# Reshaping a nanobody against a bacterial FMN-binding domain

The starting design is a nanobody that rests its three binding loops (CDRs) and part of its framework against a bacterial FMN-binding domain-containing protein.

Target sequence: MSWVRYTVPAAAILSAASPAYAVRYLSIEEAQKEAFPSATHFSEVQTGRVWKAEAAGKVVGFFVFDRVVGKHLFIDYAVALTPAGAVHKVEILEYRESYGGEIRSSSWLAQFAGKTSSSALKINGDIRNIAGATLSSTHVTEGVKRILAAYGNRLR

Starting nanobody: QLQLVESGGGLVQAGGSMRLSCAASGSILTDFAGWHRQAPGKQRELVAAILWGSIFYDDSVKGRFTISRDNTKNTVYLQMNSLKVEDTAVYYCARDDVSNTNAPLYWGQGTQVTVSS

Folding the sequences together gives this model.
């Protein structure tokens, strides 16, 4: 009785058949812990999409999972928000294309920290482009803007 | 576990129409739906998606293809009009399970669409 040696079932292998370039960097839990290392509890505000992060019974922020399209395939990313609804951190969880993975750069992602629903969030404006990754960087930036419009003033 | 069954593919003349269906079996929650295609010798590419309150279409299909969802049947559709030979591909449905966001996207086995001139 040792299931630890079983490989992924055939159906799961087919459903996990991603392009050769796909890389998963973080699980939801890993991304949550990186965004909120002090948090002791995450509860779903919106199933599979939004979690509230708490430390010692106090809200330390919110974790929002989202997807955007790079050129042809999805980018799985997350936006961690402060309790006030500003961006705390943006994290790339999975990237599936051969080009544009530079959006995972910590220096590029750090540009989002402090952005709010009133921020421009515009490539070559308040967010610099990445040469060779314009579609991915533009679409992630638009996704962050959409998340701030939807959640930046509505989470408690 | 989630099982996806695509149907509706086949042979059609250029200029024709076809509707693909993706029925999800099992009692799980899904909010994300996507249709991808893979032509011979090419990478799989997203064609249309429902993304938590927005809809995406690839530029090559805008105005010709429509994605829709019937939640009462747990089914997602791709209506394809004005079909071109370039639309020939295996079409794959992708869905998520919002109760297990760490699971990979679930894929159907694909349905062949062949557009003849």
């Amino acid at each position: 009785m040792s299931w630890v040696r079983y490989t992924v079932p055939a159906a799961a292998i087919l459903s996990a058949a991603s392009p050769a370039y796909a890389v998963r960097y973080l699980s939801i839990e890993e991304a949550q812990k990186e965004a909120f290392p002090s948090a002791t509890h995450f509860s779903e505000v919106q199933t599979g999409r939004v979690w509230k992060a708490e430390a010692a019974g106090k809200v330390v922020g919110f974790f929002v999972f989202d997807r955007v399209v790079g050129k042809h395939l999805f980018i799985d990313y997350a936006v961690a928000l402060t309790p006030a609804g500003a961006v705390h951190k943006v994290e790339i969880l999975e990237y599936r294309e051969s080009y544009g993975g530079e959006i995972r750069s910590s220096s590029w992602l750090a540009q989002f920290a402090g952005k709010t629903s009133s921020s421009a969030l515009k490539i070559n404006g308040d967010i610099r482009n990445i040469a060779g990754a314009t579609l991915s960087s533009t679409h992630v930036t638009e996704g962050v803007k959409r998340i701030l419009a939807a959640y930046g003033n509505r989470l408690r | 576990q989630l099982q996806l069954v695509e149907s509706g593919g086949g042979l059609v003349q250029a200029g024709g129409s076809m509707r693909l269906s993706c029925a999800a079996s099992g009692s799980i929650l899904t909010d994300f739906a996507g249709w991808h295609r893979q032509a011979p010798g090419k990478q799989r590419e997203l064609v249309a998606a429902i993304l938590w309150g927005s809809i995406f279409y690839d530029d090559s299909v805008k105005g010709r293809f429509t994605i829709s969802r019937d939640n009462t049947k747990n089914t997602v559709y791709l209506q394809m009009n004005s079909l071109k030979v370039e639309d020939t591909a295996v079409y794959y449905c992708a869905r998520d399970d919002v109760s297990n966001t760490n699971a990979p996207l679930y894929w159907g086995q694909g349905t062949q669409v062949t557009v003849s001139s």

Numbering runs sequentially along each chain, with no antibody scheme. The binder's Phe32, His36, Leu46, Ala49, Leu51 and Leu105 gather around target Phe74, on a strand. In CDR3, Asp96 forms a salt bridge with target Arg67, while Thr101 and Asn102 reach target Ile28, on a helix. All structures and binding changes here are computed predictions, not observations.

## The CDR loops and the target's strands

Leu29 to Phe alters a binder residue with no steady contact, and Thr101 to Gly removes a side chain lying against target Ile28 and Phe65. Is this variant predicted to bind more strongly than the start?

Yes, it appears to, and it becomes the baseline, the best design so far. Gly101 only grazes the target, but the pose shifts and binder Ala103 gains a backbone hydrogen bond to target Arg67. Glycine may let CDR3 settle differently, though neither swap is tested alone.

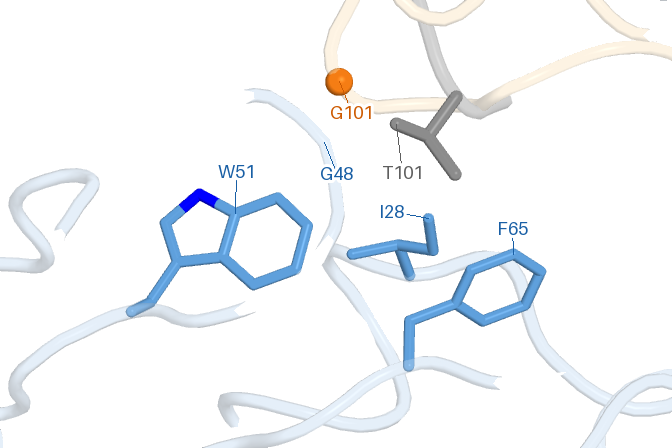
Thr101 to Gly, with the old side chain gray, the new residue orange, and target Ile28, Trp51 and Phe65 blue. Here and below, any dashes link polar atoms that lie close in one sampled model; some don't hold up in repeat predictions, and the text doesn't count them.

Binder Phe32 touches target Arg49, Asp66 and Arg67; Gly34 brushes Phe74, Phe56 meets Val69, and Leu105 meets Arg67. Good or bad for binding: Phe32 to Ile, Gly34 to Leu, Phe56 to Tyr and Leu105 to Thr?

Very bad, by prediction, and no reliable pose emerges. Leucine may not fit where glycine sat, but the cause is unresolved.

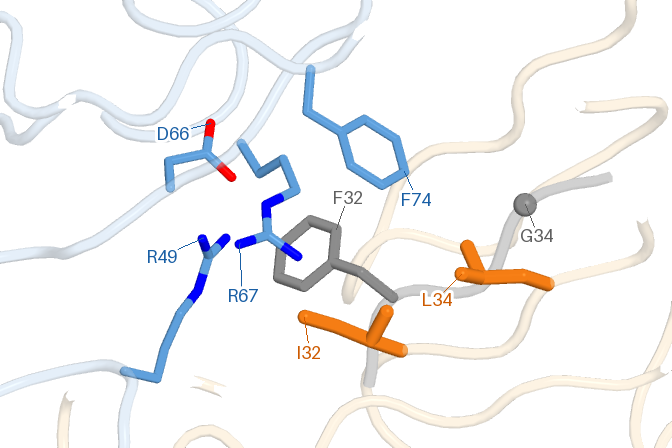
Phe32 to Ile and Gly34 to Leu, with target Arg49, Arg67 and Phe74.

Trp52 to Phe shrinks a CDR2 ring touching target Arg49, Val50, Val64, Asp66 and Tyr151, while Asp96 to Leu removes the salt bridge to Arg67. Does the variant gain or lose affinity?

It is predicted to lose a great deal and cannot be placed with confidence. Leaving the target's arginine without its acidic partner is one plausible cost.

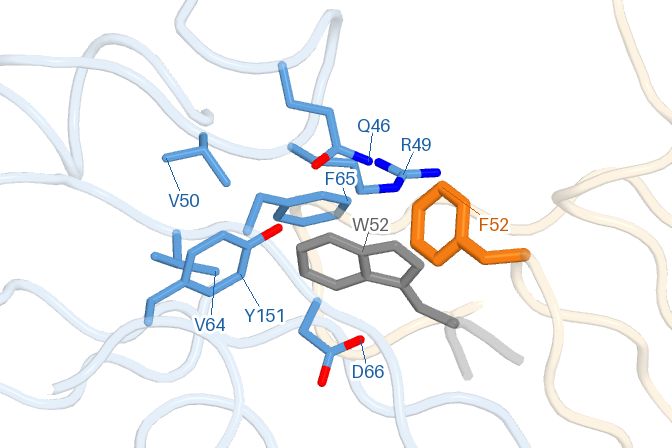
Trp52 to Phe, laid onto the earlier pose, with target Arg49, Asp66 and Tyr151.

In CDR3, Val98 rests on target Gly48 and Leu105 on target Arg67. If built, would a variant with Val98 to Ala and Leu105 to Met beat the baseline?

Probably not; it is expected to fall far short. Met105 reaches target Arg67 and Phe74, but Ala98 only skims Thr47, Gly48 and Arg49. Valine's lost bulk may matter more than methionine's added reach.

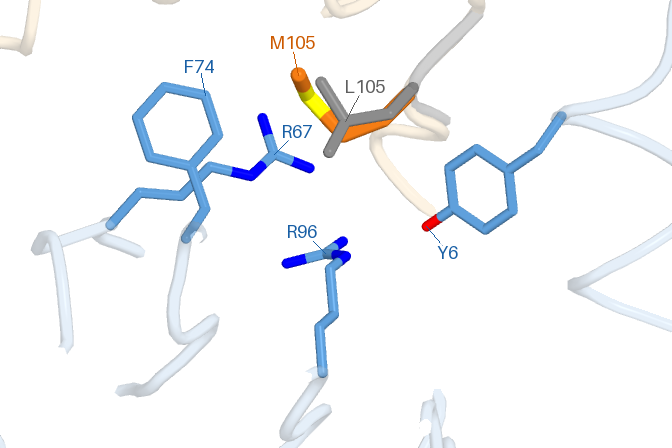
Leu105 to Met, with target Arg67, Phe74 and Arg96.

Trp52 to Phe returns, at the ring lying against target Arg49 and Tyr151, now with Asp97 to Val at a position without steady contact. Would these swaps tighten or loosen the grip?

Tighten it, the model suggests, and both are kept. Phe52 lies against target Arg49, Ile147, Ala150 and Tyr151, with a backbone hydrogen bond to Arg146. The smaller ring may suit this largely hydrophobic patch. The result also casts suspicion on Asp96 to Leu in the earlier pairing.

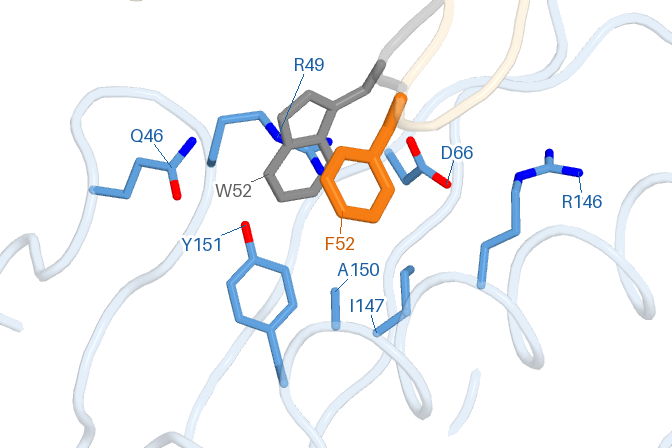
Trp52 to Phe, with target Arg49, Arg146, Ile147 and Tyr151.

## CDR3 and its neighbors around target Arg24 and Arg67

Binder Asn102 now hydrogen-bonds to target Arg24, and Leu105 touches target Arg67 and Phe74. What happens with Asn102 to Phe and Leu105 to Val?

Predicted binding deteriorates. Phe102 meets target Ser27 but its ring cannot replace the hydrogen bond, and the shorter Val105 hardly reaches Arg67. Either loss could be responsible.

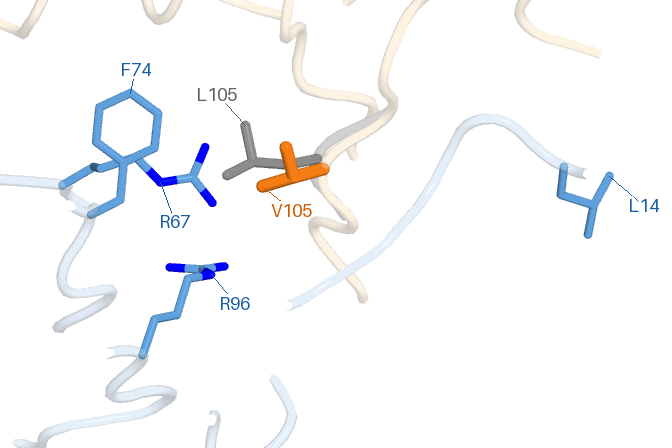
Leu105 to Val, with target Arg67, Phe74 and Arg96.

Phe52 to Trp enlarges the ring beside target Ile147, and Asn102 to Thr replaces the partner of target Arg24. Asn100 to Gly and Pro104 to Thr alter residues with little or no contact. Is stronger binding predicted?

No, it appears much weaker. Trp52 sits on target Arg49, Phe65 and Asp66, the bond to Arg24 disappears, and binder Phe32 and Leu51 lose some packing. The larger ring may displace its neighbors, though four swaps cloud the cause.

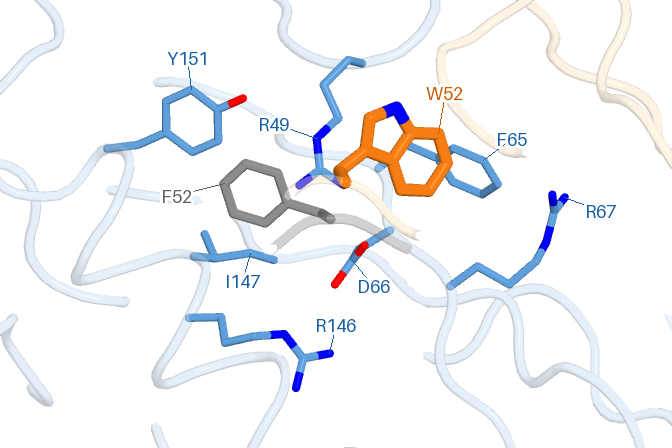
Phe52 to Trp, with target Arg49, Phe65, Asp66 and Ile147.

Binder Thr30 has no steady contact, while Ala103 touches target Phe65 and makes a backbone hydrogen bond to Arg67. Are Thr30 to Ala and Ala103 to Gly good or bad for binding?

Very bad in the model, which finds no dependable pose. Glycine removes a packing methyl group and may loosen the backbone that makes the bond.

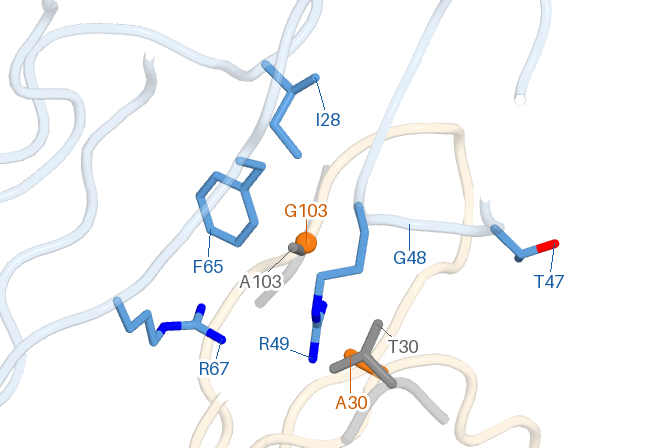
Ala103 to Gly and Thr30 to Ala, with target Thr47, Phe65 and Arg67.

## CDR1, CDR3 and the target's Thr47 loop

Binder Asp31 has no steady contact in the baseline. Does Asp31 to Asn, on its own, gain or lose affinity?

It gains predicted affinity and joins the baseline. Asn31 hydrogen-bonds to the backbone of target Thr47 and leans on Arg49, while binder Phe29 also reaches Thr47. Unlike aspartate, the amide can donate a hydrogen bond to a backbone carbonyl, which probably explains the gain.

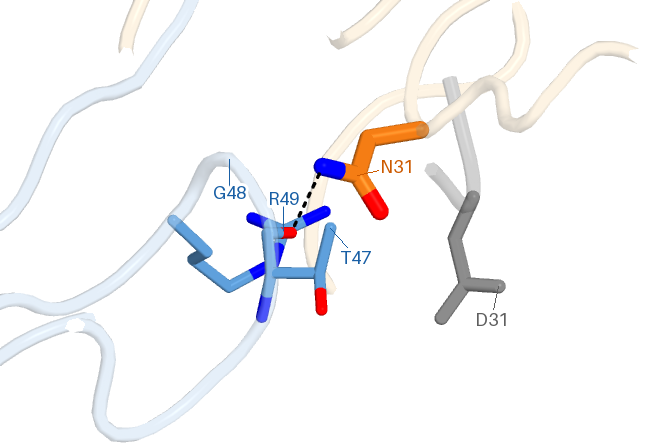
Asp31 to Asn, with target Thr47, Gly48 and Arg49.

Phe29 to Ser and Asn31 to Asp alter both those partners of target Thr47. Phe32 to Tyr changes a ring on target Asp66 and Arg67, and Pro104 to Met a residue just brushing Arg67. Would this variant beat the baseline?

Probably not; it is computed to fall far behind, without a trustworthy pose. Undoing the helpful amide likely contributes.

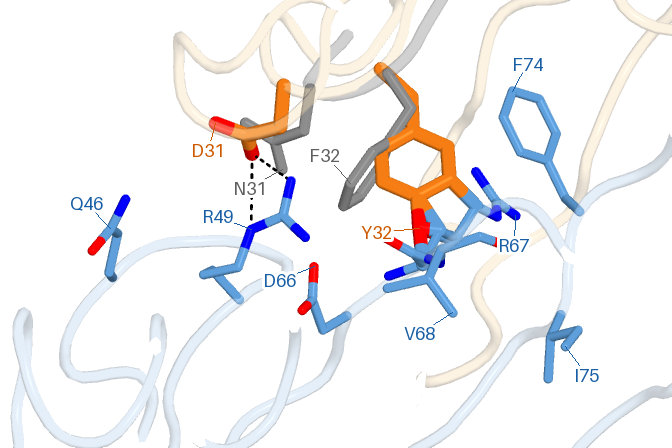
Phe32 to Tyr and Asn31 to Asp, with target Arg49, Asp66 and Arg67.

Binder Val98 rests on target Thr47 and Gly48; Asp58 grazes target His72, and Gly101 and Asn102 graze Ile28. Would Asp58 to Tyr, Val98 to His, Gly101 to Met and Asn102 to Tyr tighten or loosen the grip?

Loosen it greatly, by prediction, leaving no clear pose. Every swap adds bulk, so crowding around CDR3 is a reasonable guess.

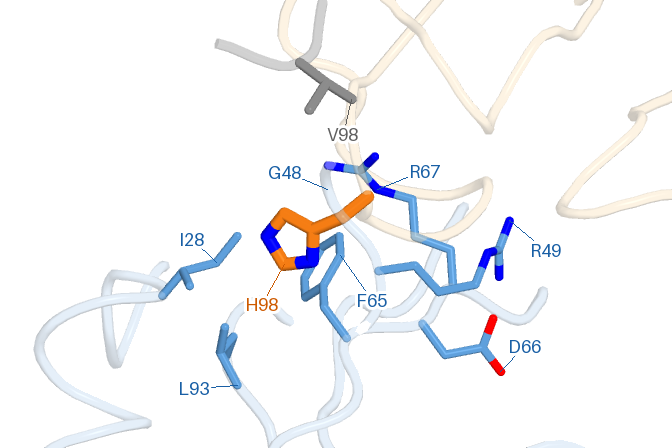
Val98 to His, laid onto the earlier pose, with target Ile28, Gly48 and Phe65.

## The face around target Phe65, Arg67 and Phe74

Binder Phe32 touches target Asp66 and Arg67, and Leu105 spans Arg67 and Phe74. What happens when the binder carries Phe32 to Val and Leu105 to Asp?

Modelled binding weakens. Val32 touches target Arg67 and Phe74, and Asp105 forms salt bridges with Arg67 and Arg96. However, binder Glu45 leaves target His72 and Asn31 leaves target Arg49. The new charge pairs apparently do not repay the rearrangement.

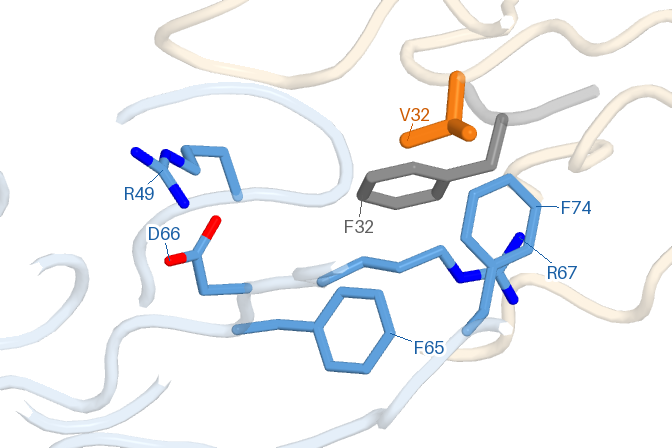
Phe32 to Val, with target Asp66, Arg67 and Phe74.

Leu51 to Glu and Phe52 to Glu replace residues on the target's Val69/Phe74 and Ile147/Tyr151 patches. Ala103 to Trp and Leu105 to Trp enlarge two partners of target Arg67. Is this variant predicted to bind more strongly?

No, far more weakly, and its placement is uncertain. Burying charges on hydrophobic surfaces is probably costly, and the tryptophans may not fit.

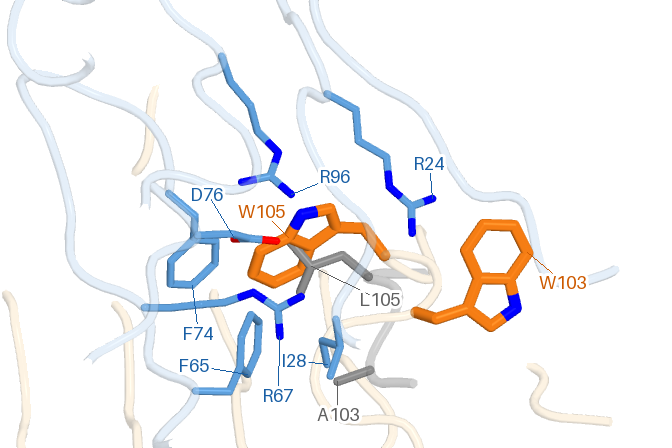
Leu105 to Trp and Ala103 to Trp, laid onto the earlier pose, with target Phe65, Arg67 and Phe74.

Binder Ser54 touches target Arg146, Asn102 grazes Ile28, Pro104 grazes Arg67, and Leu105 covers Arg67 and Phe74. Good or bad: Ser54 to Tyr, Asn102 to Met, Pro104 to Asp and Leu105 to Val?

Very bad for predicted binding. Tyr54 stays on target Arg146, while Met102 touches Arg24 and Asp104 forms a salt bridge with it. Yet Val105 again makes scant contact, and the binder loses contacts with target His72 and Val69. CDR3 may be drawn toward Arg24 at the expense of the strands.

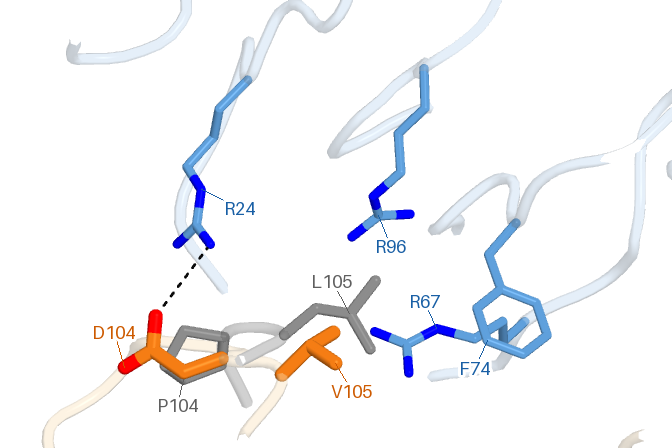
Leu105 to Val and Pro104 to Asp, with target Arg24, Arg67 and Phe74.

Phe52 to Trp alters the ring near target Ile147. Asp96 to Tyr, Pro104 to Glu and Leu105 to Trp replace, respectively, a salt bridge, a glancing contact and packing at target Arg67. Is affinity gained or lost?

Much is predicted to be lost, and no convincing pose remains. Three enlarged aromatic side chains may overfill the interface.

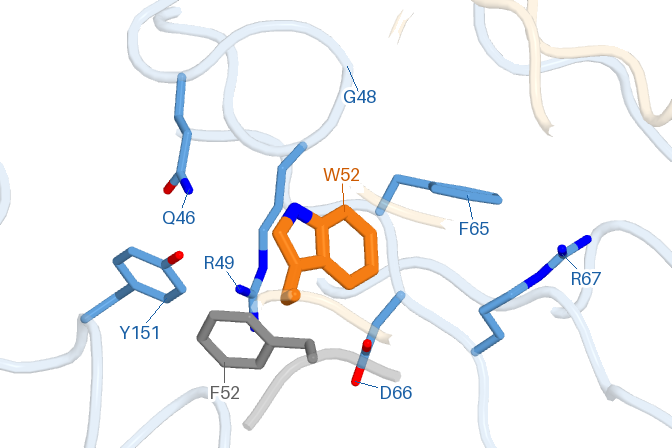
Phe52 to Trp, with target Arg49, Phe65, Asp66 and Tyr151.

Binder Asn31 bonds to target Thr47, Phe32 touches Asp66 and Arg67, Ser54 touches Arg146, and Phe56 covers Val69. Would Asn31 to His, Phe32 to Tyr, Ser54 to Asp and Phe56 to Leu beat the baseline?

Probably not; the variant is expected to trail badly. His31 keeps the bond and Tyr32 finds target Phe74, but Asp54 and Leu56 have no steady contact. Binder Ala49, Leu51 and Phe52 each lose an interaction too, suggesting that CDR2 is poorly seated.

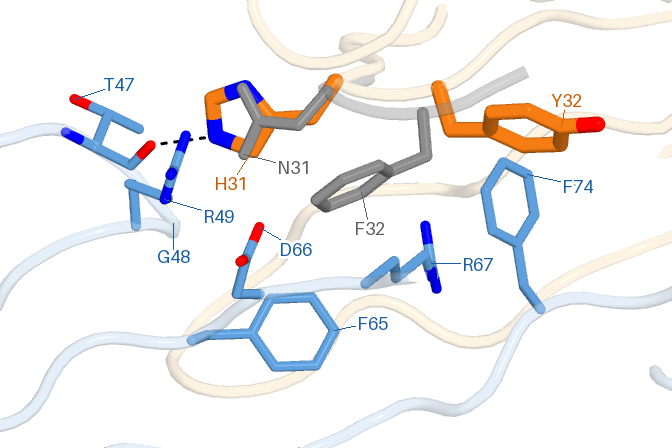
Asn31 to His and Phe32 to Tyr, with target Thr47, Gly48 and Phe74.

Phe56 to Tyr modifies the ring on target Val69, and Asn102 to Gln lengthens a residue grazing Ile28. Asp96 to Leu replaces the salt bridge partner of target Arg67, and Leu105 to Asp the residue on Arg67 and Phe74. Does the grip tighten or loosen?

It is predicted to tighten, and all four swaps are kept. Leu96 lies against target Phe65 and Arg67, while Asp105 pairs with Arg67 and Arg96. Tyr56 stays on Val69, Gln102 touches only lightly, and framework contacts with target His72 vanish.

Leu96 and Asp105 each appeared earlier in a variant predicted to be weaker. Together they may relocate the acid, keeping Arg67 paired while adding hydrophobic contact with Phe65, though the pair is not tested alone.

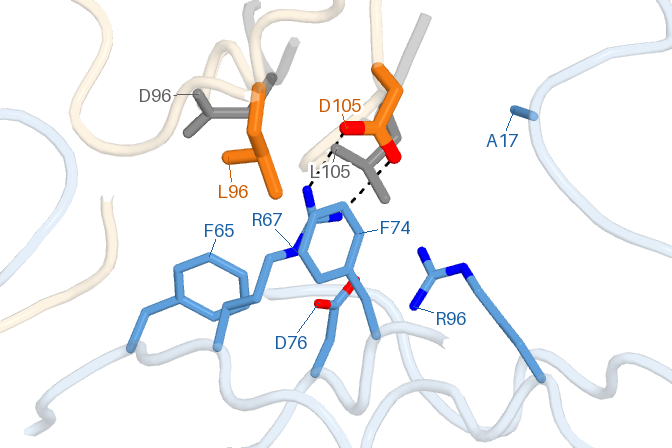
Leu105 to Asp and Asp96 to Leu, with target Phe65, Arg67 and Arg96.

Binder Phe32 now touches target Arg49, Phe65, Asp66 and Arg67, and Ala103 touches Ile28 and Phe65. Binder Asn100 grazes target Glu29, and Pro104 has no steady contact. What happens with Phe32 to Val, Asn100 to Gly, Ala103 to Tyr and Pro104 to Thr?

Predicted binding improves, and the swaps are kept. Tyr103 hydrogen-bonds to target Arg24 and Glu94 and nestles among Arg24, Ile28, Phe65, Asp76 and Leu93. The other new residues make little or no contact. Binder Phe52 moves onto target Phe65 and Asp66, and Ser54 bonds to Arg146. Tyrosine's ring and hydroxyl seem suited to its partly greasy, partly polar site, although its share of the gain is not isolated.

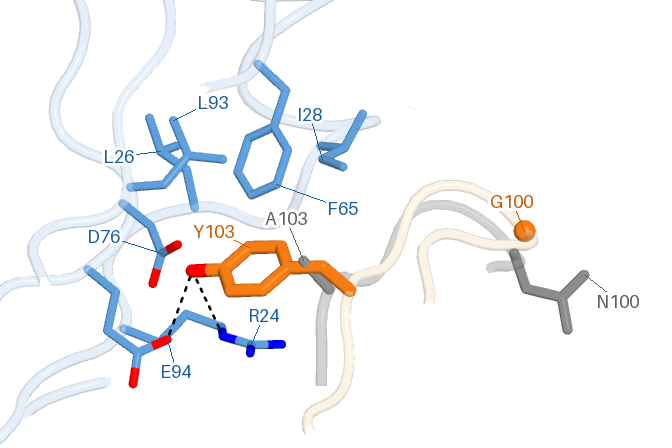
Ala103 to Tyr and Asn100 to Gly, with target Arg24, Ile28, Phe65 and Glu94.

## The interface as a whole

This last variant is the best overall, predicted to bind far better than the start, with a confidently modelled interface.

Final nanobody: QLQLVESGGGLVQAGGSMRLSCAASGSIFTNVAGWHRQAPGKQRELVAAILFGSIYYDDSVKGRFTISRDNTKNTVYLQMNSLKVEDTAVYYCARLVVSGGQYTDYWGQGTQVTVSS

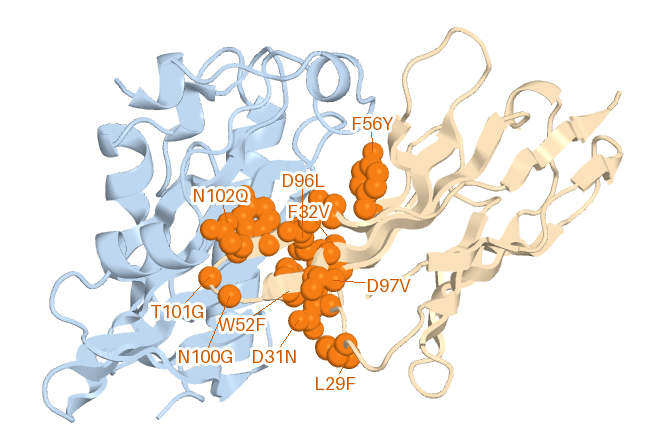
The final complex, with the target pale blue, the binder pale orange, and side chains that differ from the start as orange spheres.

The predictions favor hydrophobic cover for the target's strands: binder Leu46, Ala49 and Leu51 on target Phe74, an aromatic ring at 56 on Val69, and binder Phe52, Leu96 and Val98 around target Phe65. They also favor an acid for target Arg67, supplied from binder position 96 or, with leucine there, from 105.

Around that core, the favored design uses binder Tyr103 for both packing and hydrogen bonds, Asn31 to bond to the backbone of target Thr47, Ser54 to reach target Arg146, and Gly101 for backbone bonds to target Ile28 and Glu29.

The warnings come from combined swaps and are less certain. The predictions discourage leaving target Arg67 unpaired, placing charges at binder positions 51 and 52, trimming Val98, putting glycine at 103 or valine at 105, and adding several bulky side chains at once.